# Minibinder variants against Tannerella ribonuclease P protein

The target was the protein component of Tannerella ribonuclease P, the enzyme that trims the 5′ ends of precursor tRNAs. Its binding site combined a hydrophobic patch of helix and strands with loops rich in lysine and arginine.

All structures and outcomes here came from computational prediction, and none was confirmed by experiment.

Target sequence: MTTGETKNQLPKRERLYLKRDLERLFASGQSFIAYPLRVVYCSEPATDRAPGVAILASAPKRRVRHAVDRNRIKRLIREAYRTRKTPLTERCALHGRYLHIGFMYVGNDLPTHAAIEKAMHKAVSQILQKTT

Starting binder, 94 residues: MEIKEFKTYSEAADYLKEMKKEVKESKKPKKALVTLGVKGGYFEINVELGAPDEDDEDAPYEKIMMQFVDDDGEKAPNEMEFSADELIELFENQ

Structure prediction before any mutation:
């Protein structure tokens, strides 16, 4: 029973980390650019678990040298997702689907908060267009 | 360049940790091609670690790309880039 849990973080079920989920995303996923994010996603029927959406975020050291900055970028990505995820989670629930999304930061410098939010809006819209 | 093959995520994570340690201690850059067997193919992980410089040792060069390759040798188009710490954490959370 969950009572008064903080809403700053994605629940564990919305974090993409399981072996089978990673394998599906990389083996069968599709990708596009919503600069400064590269987005990889894979949708499948939710036959053996509850429908939903799980994500991972990456900020590679080659693009962002300092760990504090990489962690900030990943937080910006997760927060932008959290505030925009509802159309995706509702669609998945409606159609019995499980959706996995990887976000990779592909910018060369530190992004503005607004740039990440604009990219996330575009990414969510595009995933909604390309999935059912 | 080192070529390594693993069948478990834990082994690949351990190798990445040892590779980082070797580069830090030797102060020489290192490249590796790591394959990690998975259902229907393997992950191909191209690892490039730069040597720390005494004047700039908190941000040495690092490039790590992961891509799925199926049993027919076909590469999936959806590769992703990670930091070493990100990939180690991801593999250890299995």
């Amino acid at each position: 029973m969950t009572t008064g849990e903080t809403k700053n973080q994605l629940p564990k079920r919305e974090r993409l980390y399981l072996k089978r989920d990673l394998e599906r995303l990389f083996a069968s996923g599709q990708s596009f650019i919503a600069y400064p994010l590269r987005v990889v996603y894979c949708s499948e029927p939710a036959t053996d678990r509850a429908p939903g959406v799980a994500i991972l975020a990456s900020a590679p050291k080659r693009r962002v040298r300092h760990a504090v900055d990489r962690n900030r970028i990943k937080r910006l990505i997760r927060e932008a997702y959290r505030t925009r995820k509802t159309p995706l989670t509702e669609r998945c629930a409606l159609h019995g689907r499980y959706l996995h999304i990887g976000f990779m930061y592909v910018g060369n410098d530190l992004p503005t908060h607004a740039a990440i939010e604009k990219a996330m809006h575009k990414a969510v819209s595009q995933i909604l267009q390309k999935t059912t | 360049m080192e070529i390594k093959e693993f069948k478990t995520y834990s082994e690949a994570a351990d190798y990445l940790k040892e590779m980082k340690k070797e580069v830090k201690e030797s102060k020489k850059p290192k490249k590796a091609l790591v394959t990690l067997g998975v259902k229907g193919g393997y992950f191909e992980i191209n690892v490039e670690l730069g040597a720390p410089d005494e004047d700039d040792e908190d941000a040495p060069y690092e490039k790590i790309m992961m891509q799925f390759v199926d049993d027919d040798g076909e590469k999936a188009p959806n590769e992703m880039e990670f930091s070493a710490d990100e990939l180690i954490e991801l593999f250890e959370n299995q």

Each variant made one swap in the baseline, the best binder up to that point.

## 1. E81V

Binder Glu81, on strand 5, formed a salt bridge with target Arg62 and a backbone hydrogen bond to Ser58, and touched Pro60. The swap tended to worsen predicted binding. Valine kept the backbone bond and reached target Met104, but that apparently did not repay the lost charge pair.

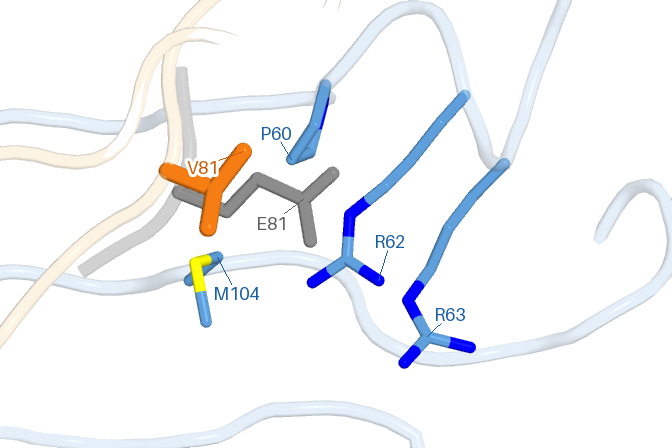
E81V near target Pro60, Arg62 and Met104, with the old side chain gray, the new one orange and target residues blue. Each close-up shows one of several predicted models, with close polar atoms joined by dashes; the description keeps to bonds found in a majority of the models.

## 2. K63R

Binder Lys63, on strand 4, lay against target Arg62 despite their like charges. The swap seemed to help modelled binding and was carried forward. Arginine kept the same contact and charge, so the contacts did not explain the gain.

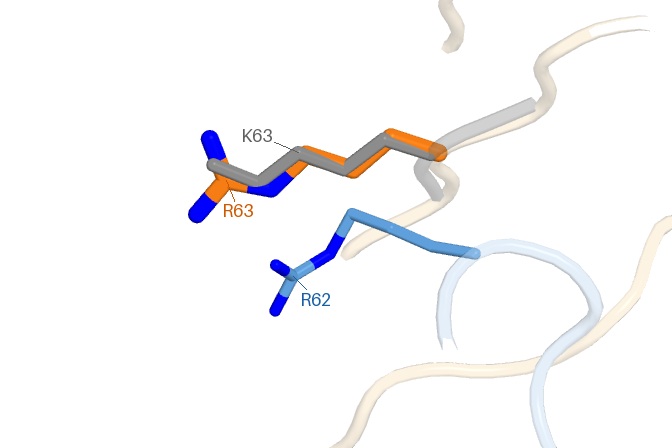
K63R beside target Arg62.

## 3. E86A

Binder Glu86, on helix 2, touched target Ser58, hydrogen-bonded to the Ala59 backbone and formed a salt bridge with Lys74. Alanine here severely impaired predicted binding. It made no lasting contact, probably being too short and nonpolar to engage this spot.

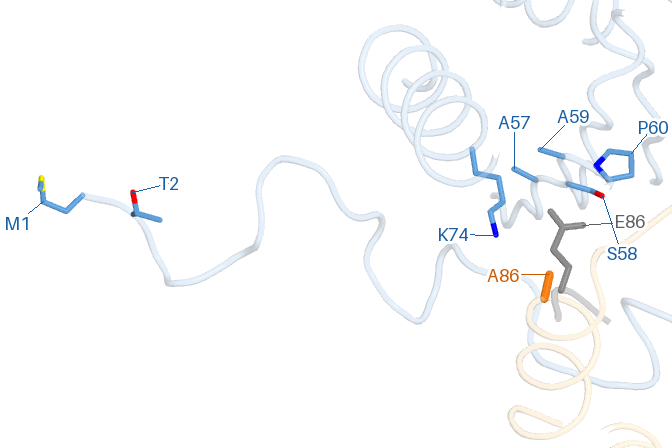
E86A near target Ser58, Ala59 and Lys74.

## 4. E86N

Here asparagine replaced the same glutamate facing target Ser58, Ala59 and Lys74. Computed binding was about the same, and Glu86 stayed. Asparagine only grazed those residues and Ala57, while binder Ser83 gained contact with target Arg70. The salt bridge therefore seemed dispensable, perhaps provided a polar side chain still reached the site.

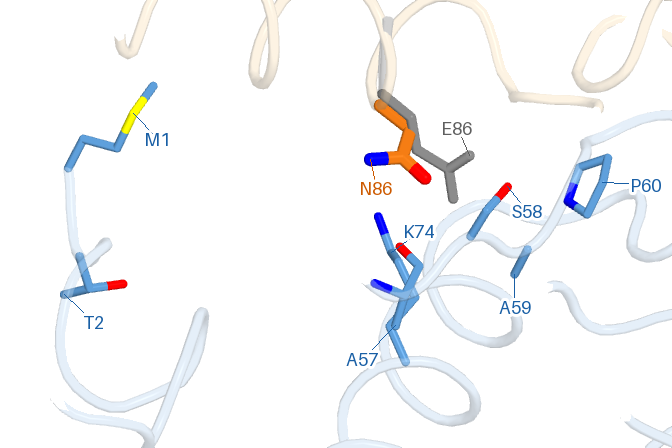
E86N near target Ala57, Ser58, Ala59 and Lys74.

## 5. E89I

Binder Glu89, on helix 2, brushed target Met1 and Thr2. The predicted outcome of the swap was a loss. Isoleucine found no steady partner, and although binder Asp58 gained a salt bridge with target Arg65, removing an acid may have suited this basic target poorly.

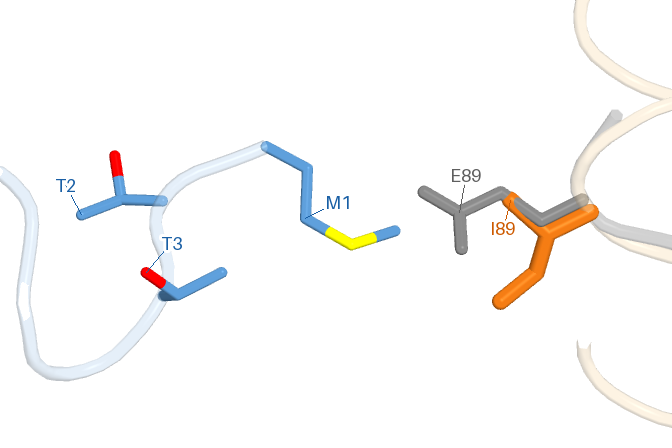
E89I near target Met1, Thr2 and Thr3.

## 6. D58Q

Binder Asp58, in a loop, hydrogen-bonded through its backbone to target Lys61. Glutamine tended to weaken modelled binding. It lost that bond and only skimmed target Arg65, suggesting that the shorter, acidic residue held the loop better against this positive surface.

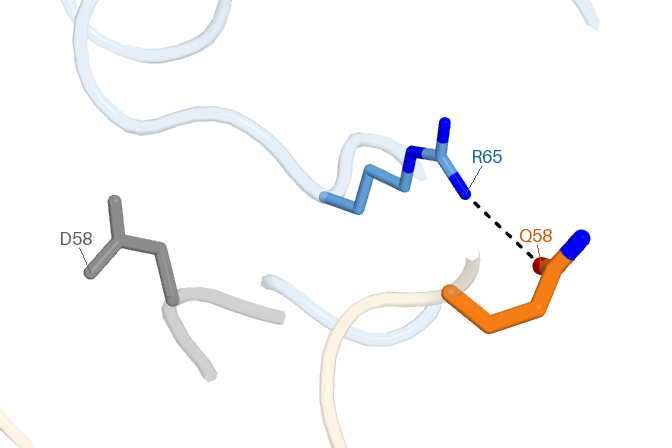
D58Q near target Arg65, with the old binder laid onto the new pose.

## 7. E62T

Binder Glu62, on strand 4, rested against target Lys61 and shared a backbone-to-backbone hydrogen bond with Arg62. The swap seemed to hurt predicted binding badly. Threonine lost the bond and scarcely met Lys61. Binder Arg63 and Glu81 also lost packing against target Arg62, and binder Phe82 against Ser58, so the disturbance apparently spread along the interface.

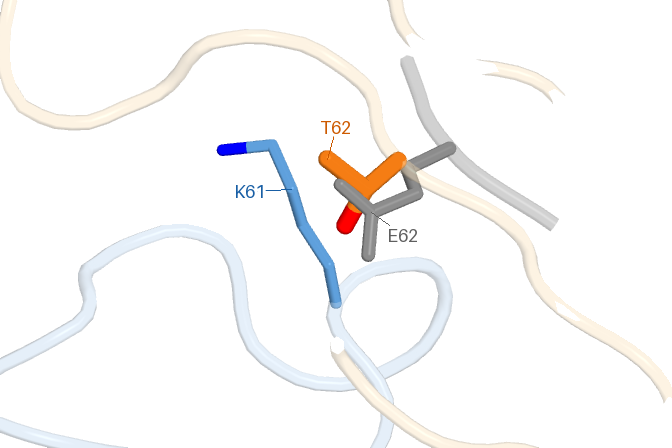
E62T beside target Lys61.

## 8. E79W

Binder Glu79, in the loop before strand 5, met the target only through a backbone hydrogen bond to Arg38. Tryptophan boosted computed binding and joined the baseline. It kept the bond and added side-chain contact with target Arg38 and Met104. Its broad ring probably covered surface that glutamate had left unused, as aromatic rings sit well against both arginine and methionine.

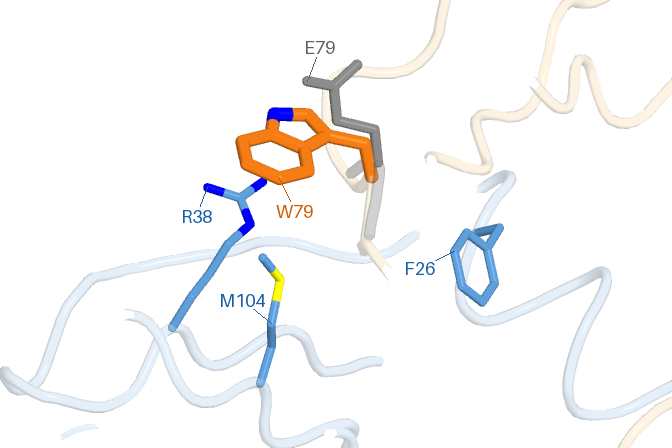
E79W near target Phe26, Arg38 and Met104.

## 9. R63Q

Binder Arg63 still lay against the positively charged target Arg62. Predicted binding was essentially unaffected by glutamine, so arginine stayed. Glutamine kept the contact without the like-charge pairing, suggesting that repulsion cost little here.

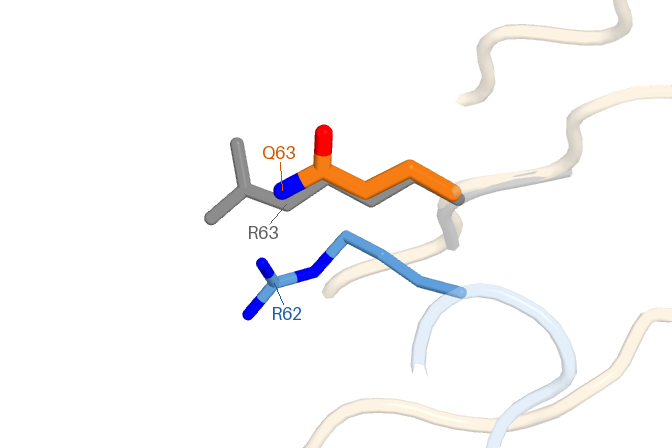
R63Q beside target Arg62.

## 10. F68M

Binder Phe68, on strand 4, leaned on Phe26 and Ala27 of the target helix. The modelled outcome was no real change, and phenylalanine remained. Methionine preserved both contacts and reached target Glu23, so a flexible hydrophobic chain apparently served as well as a ring.

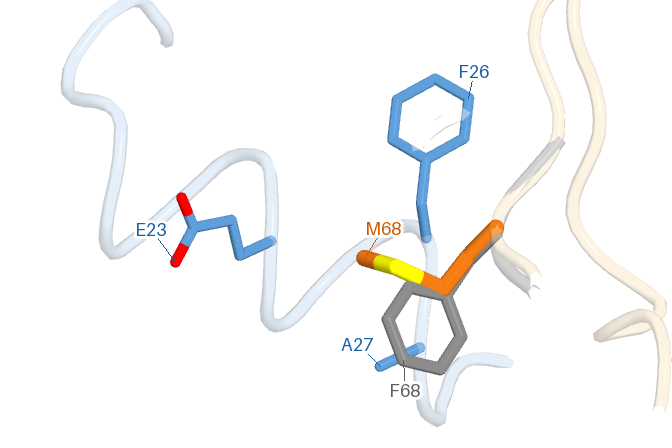
F68M against target Glu23, Phe26 and Ala27.

## 11. E62L

Leucine replaced binder Glu62, the residue touching target Lys61 and backbone-bonded to Arg62. The swap tended to worsen predicted binding. Leucine made only glancing contact with Arg62, and new salt bridges from binder Asp53 and Asp56 did not compensate. Both replacements lost the backbone bond, suggesting that glutamate helped hold the strand against this basic loop.

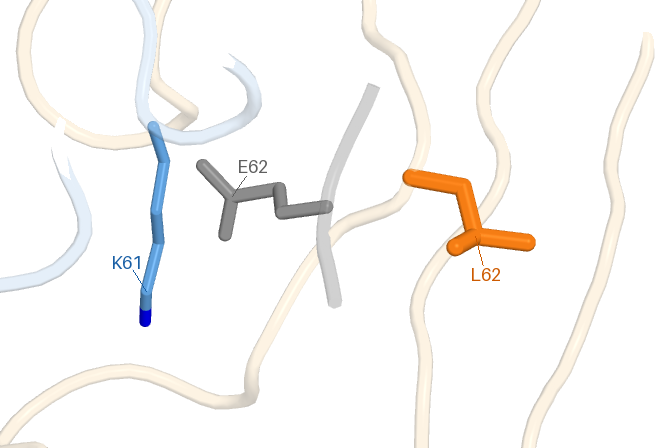
E62L beside target Lys61.

## 12. R63K

This swap returned binder Arg63, next to target Arg62, to lysine. It seemed to do little to computed binding, and arginine was kept. The contact was unchanged. With glutamine also tolerated, arginine's earlier advantage looked uncertain or dependent on context.

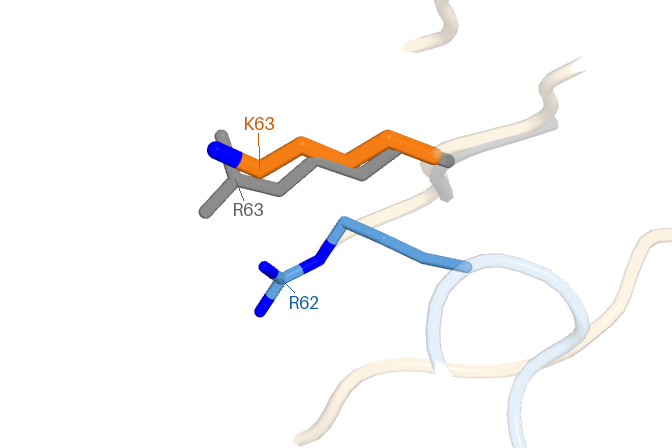
R63K beside target Arg62.

## 13. F43W

Binder Phe43, on strand 3, sat against target Glu23 and Phe26. Placed in the baseline, tryptophan sharply impaired predicted binding. It kept both contacts and reached target Leu22, but binder Pro77 lost its backbone hydrogen bond to target Arg38. The larger ring may have crowded the helix and shifted the fit.

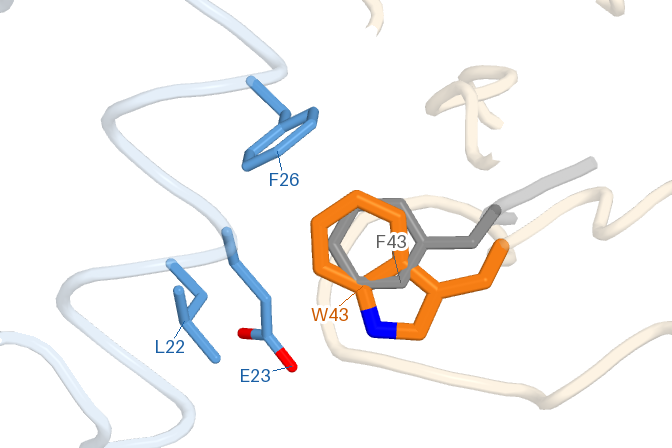
F43W against target Leu22, Glu23 and Phe26.

## 14. E81M

Binder Glu81 now touched target Pro60 and Met104, alongside its Ser58 backbone bond and Arg62 salt bridge. Modelled binding was diminished by methionine. The new side chain contacted Pro60, Arg62 and Met104, but the salt bridge vanished, as did binder Glu86's hydrogen bond to target Ser58. As with valine, hydrophobic contact seemed a poor substitute for the charge.

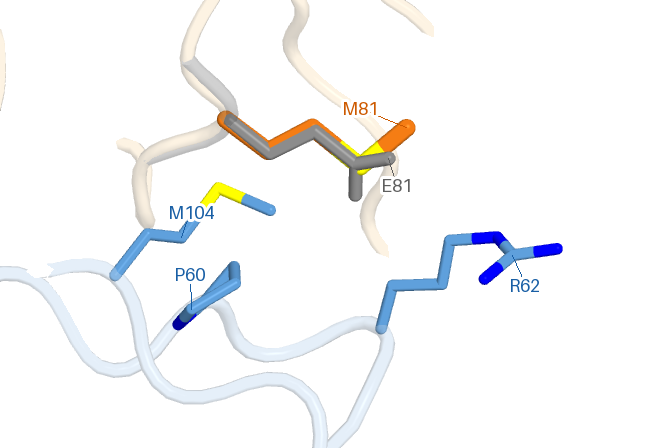
E81M near target Pro60, Arg62 and Met104.

## 15. N78A

Binder Asn78, in a loop, hydrogen-bonded to the backbone of target Leu25 and touched Phe26, Gly29, Gln30 and Val40. The predicted outcome was an improvement, and alanine was carried forward. It gave up the bond and Gln30 but kept the other contacts, while binder Phe82 gained target Leu56. A small nonpolar residue may have let the binder settle better onto the hydrophobic patch.

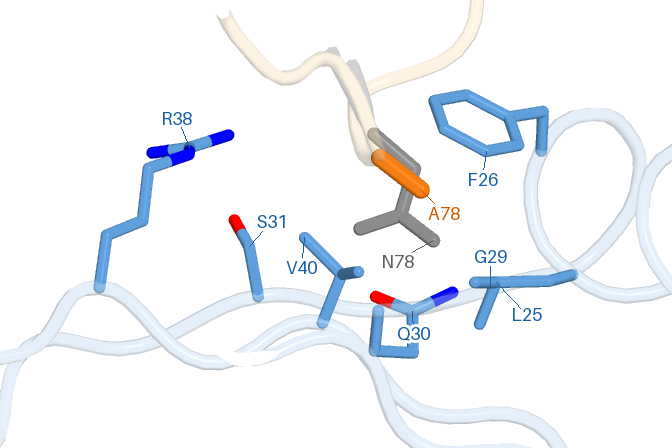
N78A near target Leu25, Phe26, Gly29, Gln30 and Val40.

## 16. N93Q

Binder Asn93, near the C terminus, lightly touched target Tyr17. Glutamine tended to leave predicted binding alone and was not kept. It made fuller contact with Tyr17, but this peripheral spot seemed to contribute little.

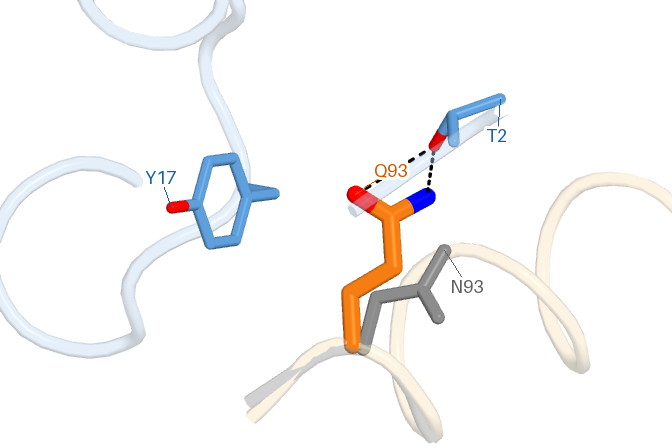
N93Q near target Thr2 and Tyr17.

## Final design

The best design combined K63R, E79W and N78A. Its predicted binding was far better than the starting binder's, and its interface was modelled with confidence.

Final sequence: MEIKEFKTYSEAADYLKEMKKEVKESKKPKKALVTLGVKGGYFEINVELGAPDEDDEDAPYERIMMQFVDDDGEKAPAWMEFSADELIELFENQ

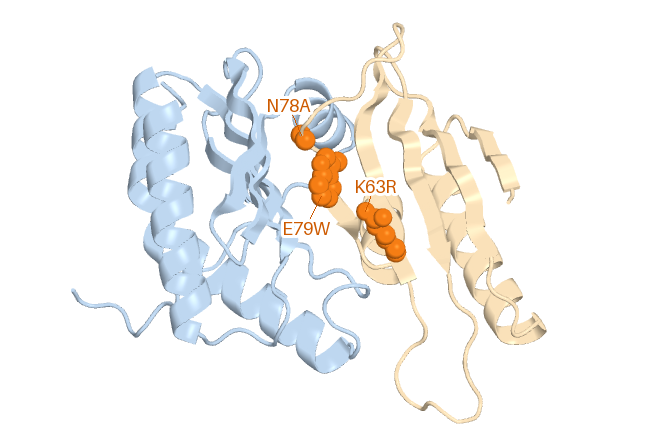
The final complex, with the target pale blue, the binder pale orange and the changed side chains as orange spheres.

## What the target wanted

The predictions favored a closely fitted hydrophobic center. Binder Phe43, Met66, Phe68, Met80 and Phe82 surrounded target Phe26, with Met80 also reaching Val40, Leu56 and Met104, though only positions 43 and 68 were varied. Position 43 preferred phenylalanine to tryptophan, while 68 accepted methionine. In the adjoining binder loop, small Ala78 was favored by target Gly29 and Val40, and aromatic Trp79 over Arg38 and Met104.

Along the target's basic loop, the predictions favored binder Asp58, Glu62 and Glu81. Binder position 86 did well with glutamate or asparagine near target Lys74, and Glu89 was worth keeping despite its faint contacts. Binder positions 63 and 93 tolerated the polar alternatives tried.

The swaps to avoid were neutral replacements at binder positions 58, 62, 81 and 89, truncation to alanine at 86, and extra bulk at 43.